This site poses a mixed chemical problem: its helices and loops place greasy methionine, leucine and phenylalanine side chains beside polar amides and positively charged lysines and arginines. A binder has to cover the first kind without stranding the second. The target is a DsrE-like sulfur relay protein from Syntrophoarchaeum, and the binder is a nanobody.

Target sequence: MHELVFVIRDGFANSFNGTMMAASNLKQKGFDTAVVLVEEALAAVSKDIFRLSPLLEEDRDMIFSSWEKKGRPTDIKGLIKMAKDAGVAIYACKAWVENLGITELPEGVEVIEMPEFYEMLAHARTVIGSI

Starting nanobody: QVQLAETGGGLVQPGGARTLSCAASESLSDLDSIGWYRQAPGKPRELVAEIIFDGLILYGDSLKGRFTISRDNAANTVNLQMNNLAPEDTALYYCNAMIYINGQWKEYWGQGTQVTVSS

Predicted starting complex, target first:
Amino acid sequence: MHELVFVIRDGFANSFNGTMMAASNLKQKGFDTAVVLVEEALAAVSKDIFRLSPLLEEDRDMIFSSWEKKGRPTDIKGLIKMAKDAGVAIYACKAWVENLGITELPEGVEVIEMPEFYEMLAHARTVIGSI
Amino acid sequence: QVQLAETGGGLVQPGGARTLSCAASESLSDLDSIGWYRQAPGKPRELVAEIIFDGLILYGDSLKGRFTISRDNAANTVNLQMNNLAPEDTALYYCNAMIYINGQWKEYWGQGTQVTVSS
């Protein structure tokens, strides 16, 4: 069971950055945090796609430079590694692993069955969508 | 290196209000989180309120909506408005900040400011 559960549905770099930074920050403070990847988020991980949402893509260079200046990862594997190094649990939704035909996931990403996923959401203190 | 200084503590009557302020040595925009924790004698430190990346705000479960965290960018402070205080709110209140820099999380604490609610 996890206290704080983040669900990333969209496949945008800004959602990954915000969510992984928040989950890692809270984990460092002693909260039990988890991130669950569904739909487009899982597709982006599987395909190693790291694009900002359309409105933000116009400012890509500025945004990525800001992240790099602070030493933040600018790729999906780097964000996953940062979160795993902080102890954040990271899950891939089983239904979407199957829908997308995924055979390999990055190290540290676990597959979660749908009943366990729903149980996790039902018992979490707080569930947060992409931020 | 971030330095945090709390002010605003003191004695308060039950039902009273008080605002705590935390001044940071770094710009608030450079912090990945900043917030308030408290510790009563003999109890573990607990979250009061935290502002994290992109402005997500979390409050401790026991506060019953009585406390509000806000930032004042002009003063470079993070403020905790506490209302309807009760004896169980008596604690040392700490400011906390975190920065992710050079691949590492760094955590900083202030010295704390005491709030005492008379019984």
């Amino acid at each position: 069971m996890h206290e704080l559960v983040f669900v990333i549905r969209d496949g945008f770099a800004n959602s990954f950055n915000g969510t992984m930074m928040a989950a890692s920050n809270l984990k460092q403070k002693g909260f039990d945090t988890a991130v669950v990847l569904v739909e487009e988020a899982l597709a982006a991980v599987s395909k190693d796609i790291f694009r900002l949402s359309p409105l933000l893509e116009e400012d890509r260079d500025m945004i990525f430079s800001s992240w790099e200046k602070k030493g933040r990862p600018t790729d999906i594997k780097g964000l996953i590694k940062m979160a795993k190094d902080a102890g954040v649990a990271i899950y891939a939704c089983k239904a979407w692993v199957e829908n997308l035909g995924i055979t390999e996931l990055p190290e540290g990403v676990e597959v979660i069955e749908m009943p366990e996923f729903y149980e996790m959401l039902a018992h979490a203190r707080t569930v947060i969508g992409s931020i | 290196q971030v330095q945090l200084a709390e002010t605003g503590g003191g004695l308060v009557q039950p039902g009273g209000a008080r605002t705590l302020s935390c001044a940071a040595s770094e710009s608030l925009s450079d912090l990945d989180s900043i917030g308030w924790y408290r510790q009563a004698p003999g109890k573990p430190r607990e979250l009061v309120a935290e502002i994290i990346f992109d402005g997500l705000i979390l409050y401790g479960d026991s506060l019953k909506g009585r406390f509000t965290i806000s930032r004042d960018n002009a003063a470079n402070t993070v403020n905790l408005q506490m209302n309807n205080l009760a004896p169980e709110d008596t604690a040392l209140y700490y400011c906390n900040a975190m920065i992710y820099i050079n691949g590492q999380w760094k955590e900083y604490w202030g010295q704390g400011t005491q709030v005492t609610v008379s019984s």

Residues are numbered sequentially along each chain, without an antibody numbering scheme. All structures and effects here are computed, and none has been confirmed by experiment. Each mutant is compared with the baseline, the best design so far.

What does D54F/N102D do to the starting nanobody?

Prediction: The pair is damaging. Originally, Asp54 in CDR2 grazes target Gly18 and Ile131, while Asn102 in CDR3 grazes target Lys70 and Gly71. The mutant has no reliable modelled pose, so contacts cannot explain the loss.

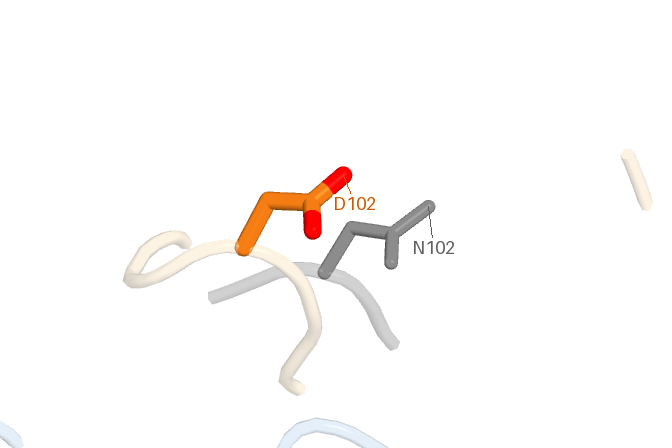
N102D is shown with no target residue near enough to draw; close-ups colour the old side chain gray, the new one orange and target residues blue. Throughout, dashed lines are the polar contacts of just the one model drawn; some don't hold up in repeat predictions, and the text doesn't count them.

How does F53H/Y100F fare?

Prediction: Affinity increases, and this mutant becomes the baseline. In CDR2, the more polar His53 keeps the contact with target Gly18 but trades Met21 for Ile131. In CDR3, Phe100 lacks tyrosine's hydroxyl yet covers the same target residues: Met21, Gly71, Arg72 and Met82. Either mutation could be responsible.

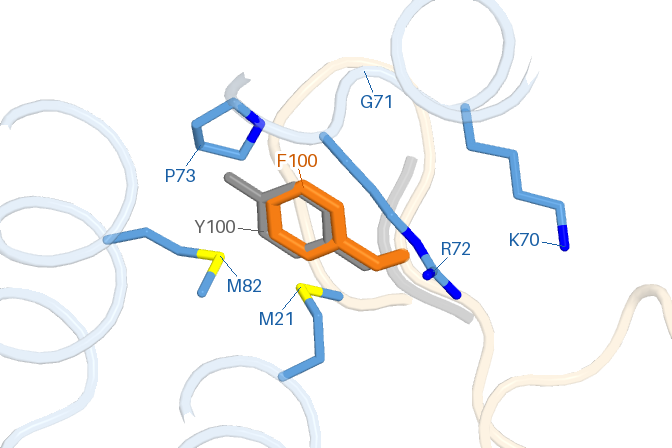
Y100F is shown with target Met21, Gly71, Arg72 and Met82.

What happens with H53Y/F100Y?

Prediction: The pair is tolerated, and the baseline stands. Tyr53 stays against target Gly18 and replaces the Ile131 contact with a hydrogen bond to Asn17. Tyr100 keeps the partners of Phe100. This mutant differs from the start only at position 53, hinting that a ring with a polar group suits that spot.

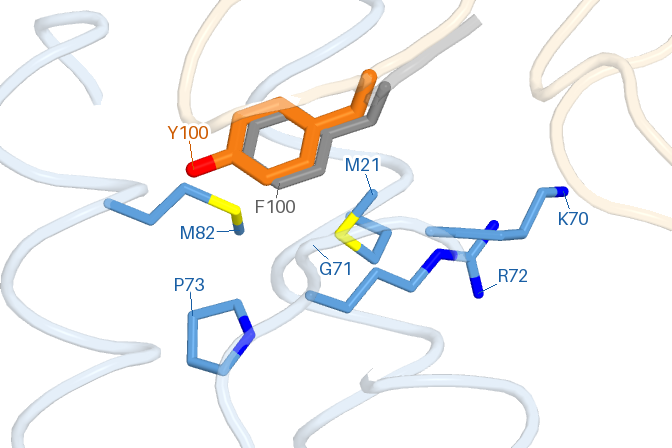
F100Y is shown with target Met21, Gly71, Arg72 and Met82.

What is the effect of L58Y/G103K?

Prediction: The effect is negative. Baseline Leu58 in CDR2 rests on target Leu26, and Gly103 in CDR3 lies at the fringe of target Lys70 and Gly71. Tyrosine might crowd the leucine contact, or lysine might repel Lys70, but without a dependable pose both remain guesses.

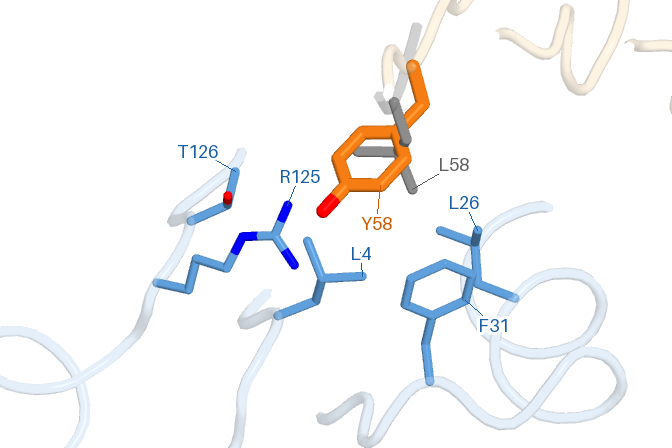
L58Y is shown with target Leu4, Leu26, Phe31 and Arg125.

What follows from I52F?

Prediction: The mutation is advantageous and enters the baseline. Ile52 in CDR2 lies against target Ala22 and Leu26, and Phe52 adds Asn25. The broader ring probably covers this helical surface more fully, outweighing the loss of contact between binder His53 and target Gly18.

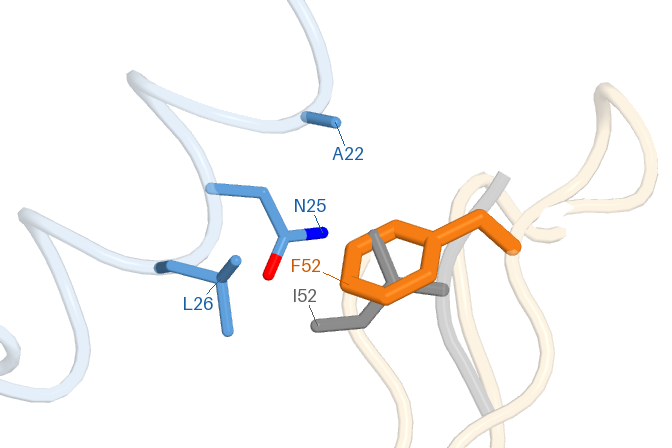
I52F is shown with target Ala22, Asn25 and Leu26.

How does I57L/F100Y compare?

Prediction: Affinity is essentially unchanged, so the baseline stays. Neither isoleucine nor leucine at CDR2 position 57 touches the target consistently. Tyr100 again meets target Met21, Gly71, Arg72 and Met82, suggesting that the hydroxyl matters little here.

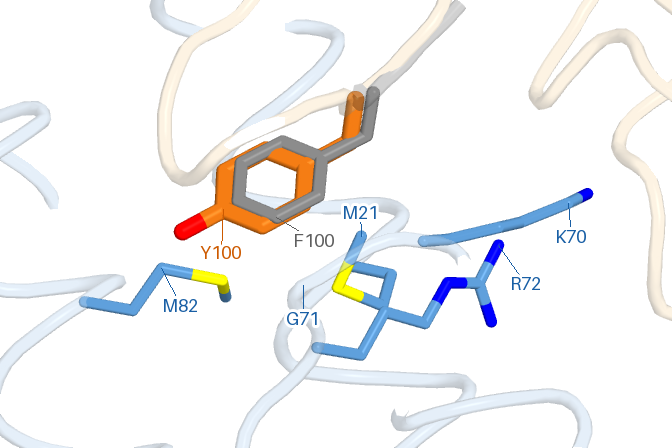
F100Y is shown with target Met21, Lys70, Gly71, Arg72 and Met82.

What does E50L/D54Y do?

Prediction: Affinity decreases sharply. Glu50 in CDR2 forms a salt bridge with target Lys29, whereas Leu50 can only lean against it. Tyr54 turns a glancing contact into a hydrogen bond to target Asn17 and packing on Gly18. Binder Glu107 picks up a salt bridge to Lys29, but binder Leu58 leaves target Leu26. Removing the Glu50 charge is a plausible cause, though neither mutation is isolated.

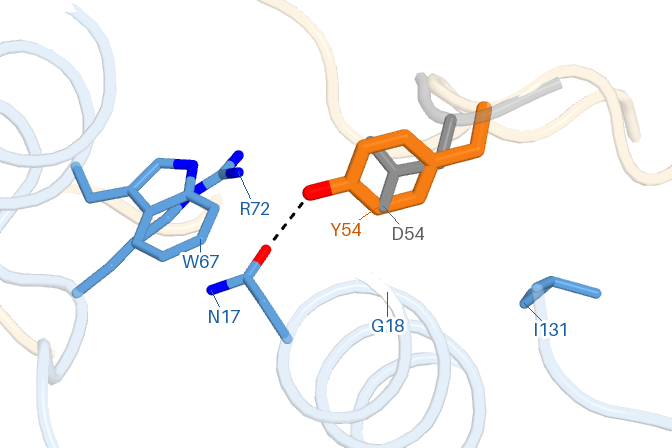
D54Y is shown with target Asn17, Gly18 and Ile131.

What happens with F52G/Y59D?

Prediction: The pair is damaging. Glycine has no side chain to cover target Ala22, Asn25 and Leu26, and those contacts vanish. CDR2 position 59 makes no lasting target contact before or after, so the missing ring is the likelier cause.

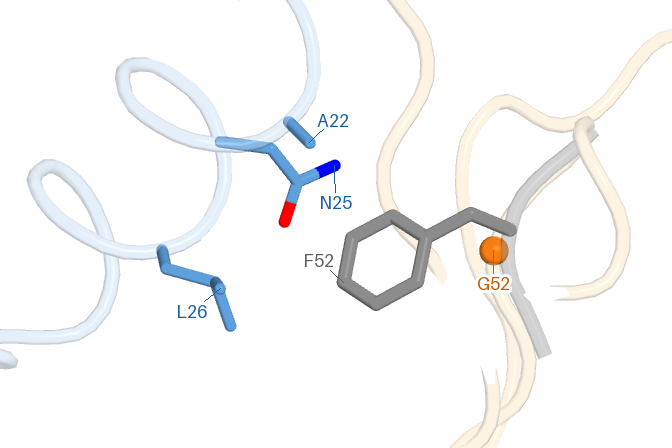
F52G is shown with target Ala22, Asn25 and Leu26.

How does S33V/F52W fare?

Prediction: The effect is strongly negative, and no trustworthy pose emerges. Valine cannot make the side-chain hydrogen bond that serine offers, and Ser33 in CDR1 bonds to target Asn25. Tryptophan may also be too large where Phe52 covers target Ala22, Asn25 and Leu26. The two possibilities cannot be separated.

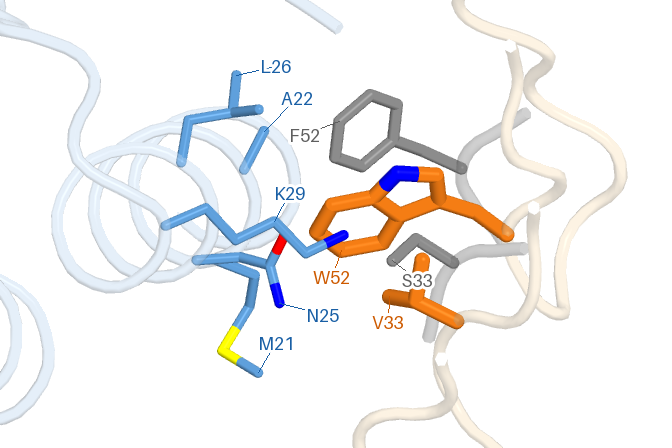
F52W and S33V are shown with target Ala22, Asn25, Leu26 and Lys29.

What comes of L31Y/F52I?

Prediction: Affinity decreases. Tyr31 in CDR1 loses leucine's faint contact with target Lys70, and Ile52 keeps target Ala22 and Leu26 but gives up Asn25. Binder His53 and Leu56 gain contacts with target Gly18 and Phe6, respectively. The loss fits the earlier preference for Phe52, although Tyr31 may contribute.

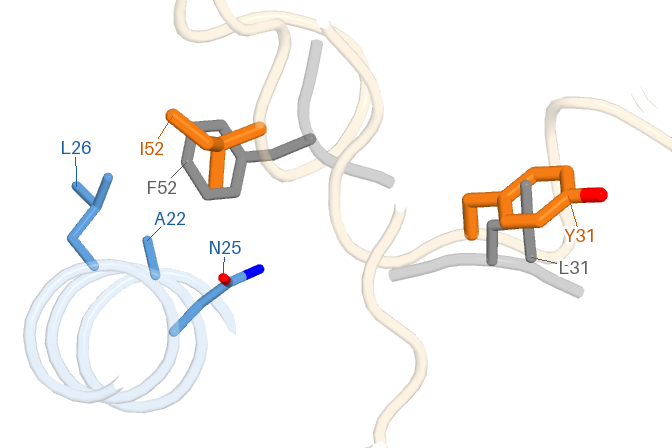
F52I and L31Y are shown with target Ala22, Asn25 and Leu26.

What is the effect of N96Q/I101L?

Prediction: The effect is positive, and both CDR3 mutations join the baseline. Gln96, one methylene longer than asparagine, keeps the hydrogen bond to target Lys29. Leu101, like isoleucine, only brushes target Lys70. Binder Trp105 gains a hydrogen bond to target Ser24, so the benefit may be partly indirect.

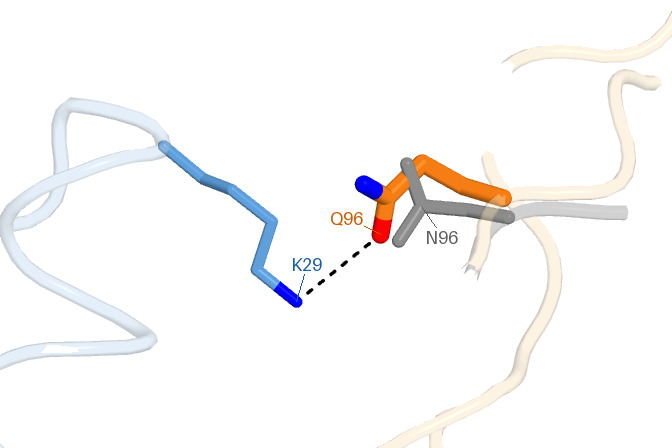
N96Q is shown with target Lys29.

What does Q96N do?

Prediction: Affinity decreases. With Leu101 retained, Asn96 scarcely reaches target Lys29, and the bond from binder Trp105 to target Ser24 disappears. This isolates a contribution from Gln96. Asparagine does bond to Lys29 in earlier designs, so the extra length probably makes that bond easier to maintain.

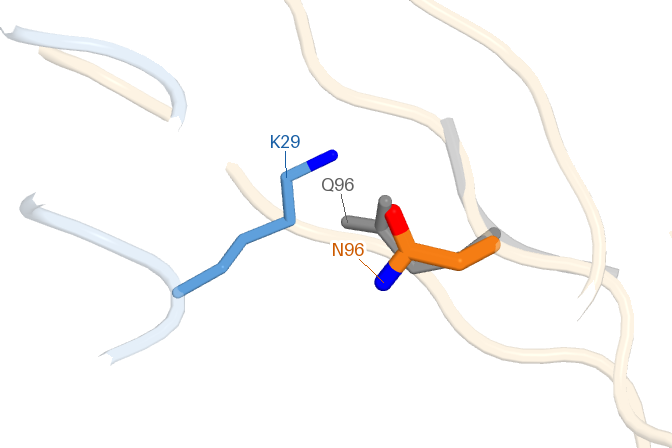
Q96N is shown with target Lys29.

How does D54F fare alone?

Prediction: The mutation is damaging. Phe54, like aspartate, only skims target Gly18. Binder Gly103 gains a backbone hydrogen bond with target Lys70, while binder Phe100 loses target Gly71. The local contacts offer no clear explanation.

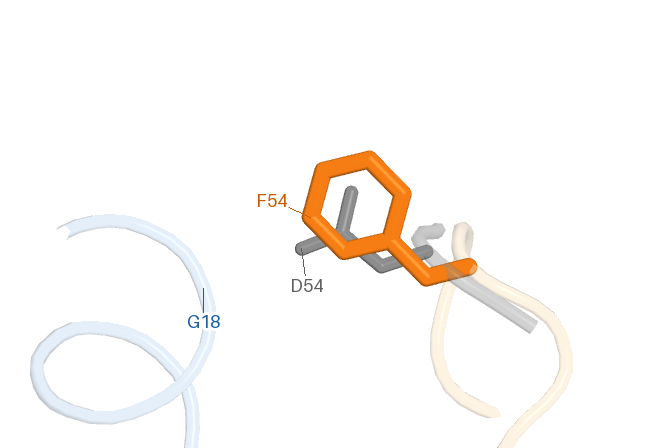
D54F is shown with target Gly18.

What does D54F/N102D do on the current baseline?

Prediction: The effect is negative. Phe54 now reaches target Ala22 and Ile131, and Asp102 preserves asparagine's backbone hydrogen bond with target Lys70. The binder gains contacts with target Asn25 and Lys29, but its Phe52, Leu58 and Met98 lose target Ala22, Leu26 and Asn25, respectively. Here the new ring seems to displace existing packing.

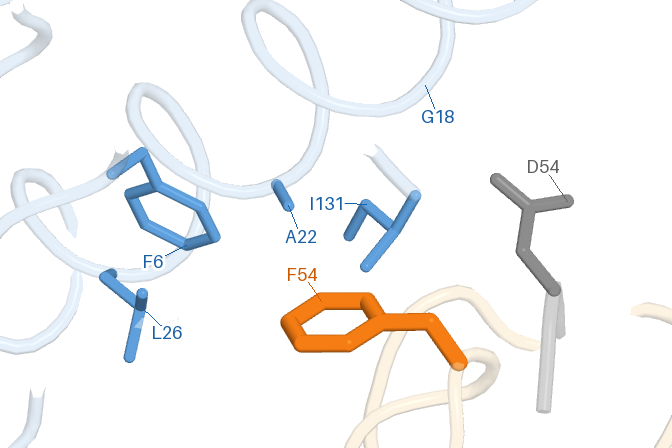
D54F is shown with target Phe6, Gly18, Ala22, Leu26 and Ile131.

What happens with L56I/W105F?

Prediction: Affinity decreases. In CDR2, Ile56 keeps target Ile131 but loses leucine's contact with Ile128. In CDR3, Phe105 still covers target Met21, Ser24 and Asn25, but a backbone hydrogen bond replaces the packing on Gln28. It also lacks tryptophan's ring NH, and the bond to Ser24 is gone. Either mutation could account for the decline.

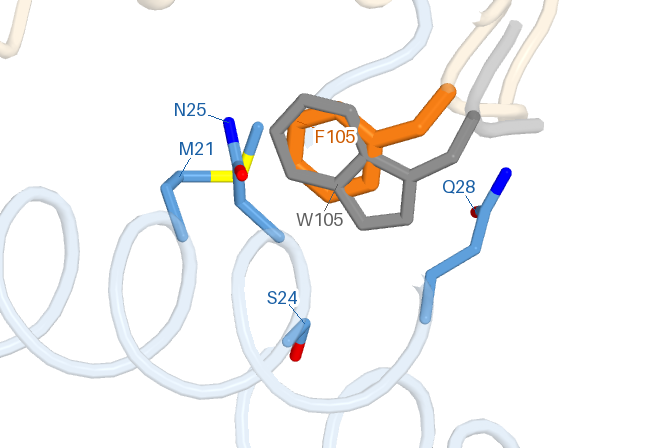
W105F is shown with target Met21, Ser24, Asn25 and Gln28.

What follows from S33N?

Prediction: The mutation is damaging. Asn33 hydrogen-bonds to target Asn25 just as serine does, but binder Tyr37 and Gln96 both lose their bonds to target Lys29. The larger side chain probably disturbs this neighbouring polar network.

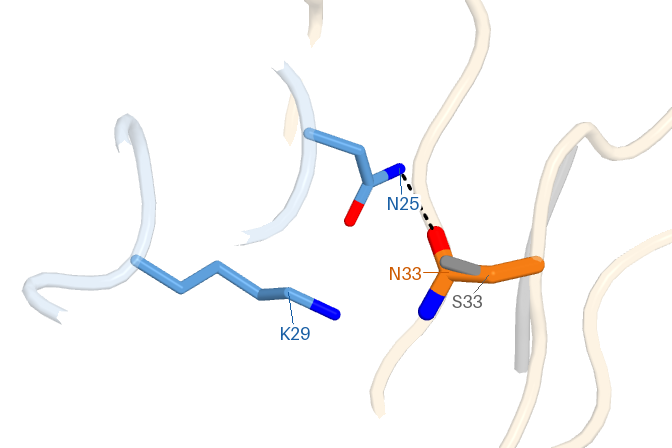
S33N is shown with target Asn25 and Lys29.

The best design overall carries I52F/F53H/N96Q/Y100F/I101L. It is predicted to bind far better than the start, with moderate confidence in the modelled interface.

Final nanobody: QVQLAETGGGLVQPGGARTLSCAASESLSDLDSIGWYRQAPGKPRELVAEIFHDGLILYGDSLKGRFTISRDNAANTVNLQMNNLAPEDTALYYCQAMIFLNGQWKEYWGQGTQVTVSS

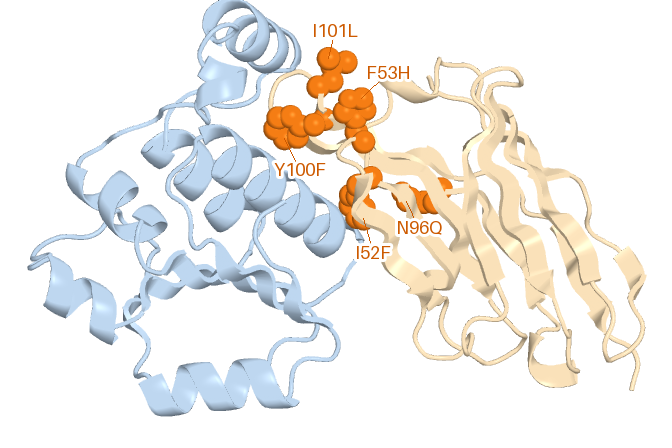
The final complex is shown with the target pale blue, the binder pale orange and side chains that differ from the start as orange spheres.

The predictions favor a binder that combines fitted rings with polar partners for target Lys29. Binder position 52 does best with phenylalanine over target Ala22, Asn25 and Leu26. Position 100 accepts phenylalanine or tyrosine against target Met21 and Met82, and position 53 appears to prefer a polar ring. Around Lys29, the favored binder residues are acidic Glu50, Gln96 and framework Tyr37, with small Ser33 bonding to target Asn25 nearby.

The best model also retains binder Trp105 on the target helix, and Leu47, Leu56 and Leu58 on hydrophobic target residues. Salt bridges join binder Asp32 to target Lys70 and Arg72, and binder Asp61 to target Arg125. None of these residues is tested alone.

The predictions argue against phenylalanine at binder position 54, asparagine at 33 or 96 and, less directly, smaller side chains at 52. The largest computed losses come with E50L/D54Y and S33V/F52W, each of which removes a polar partner while adding a large ring.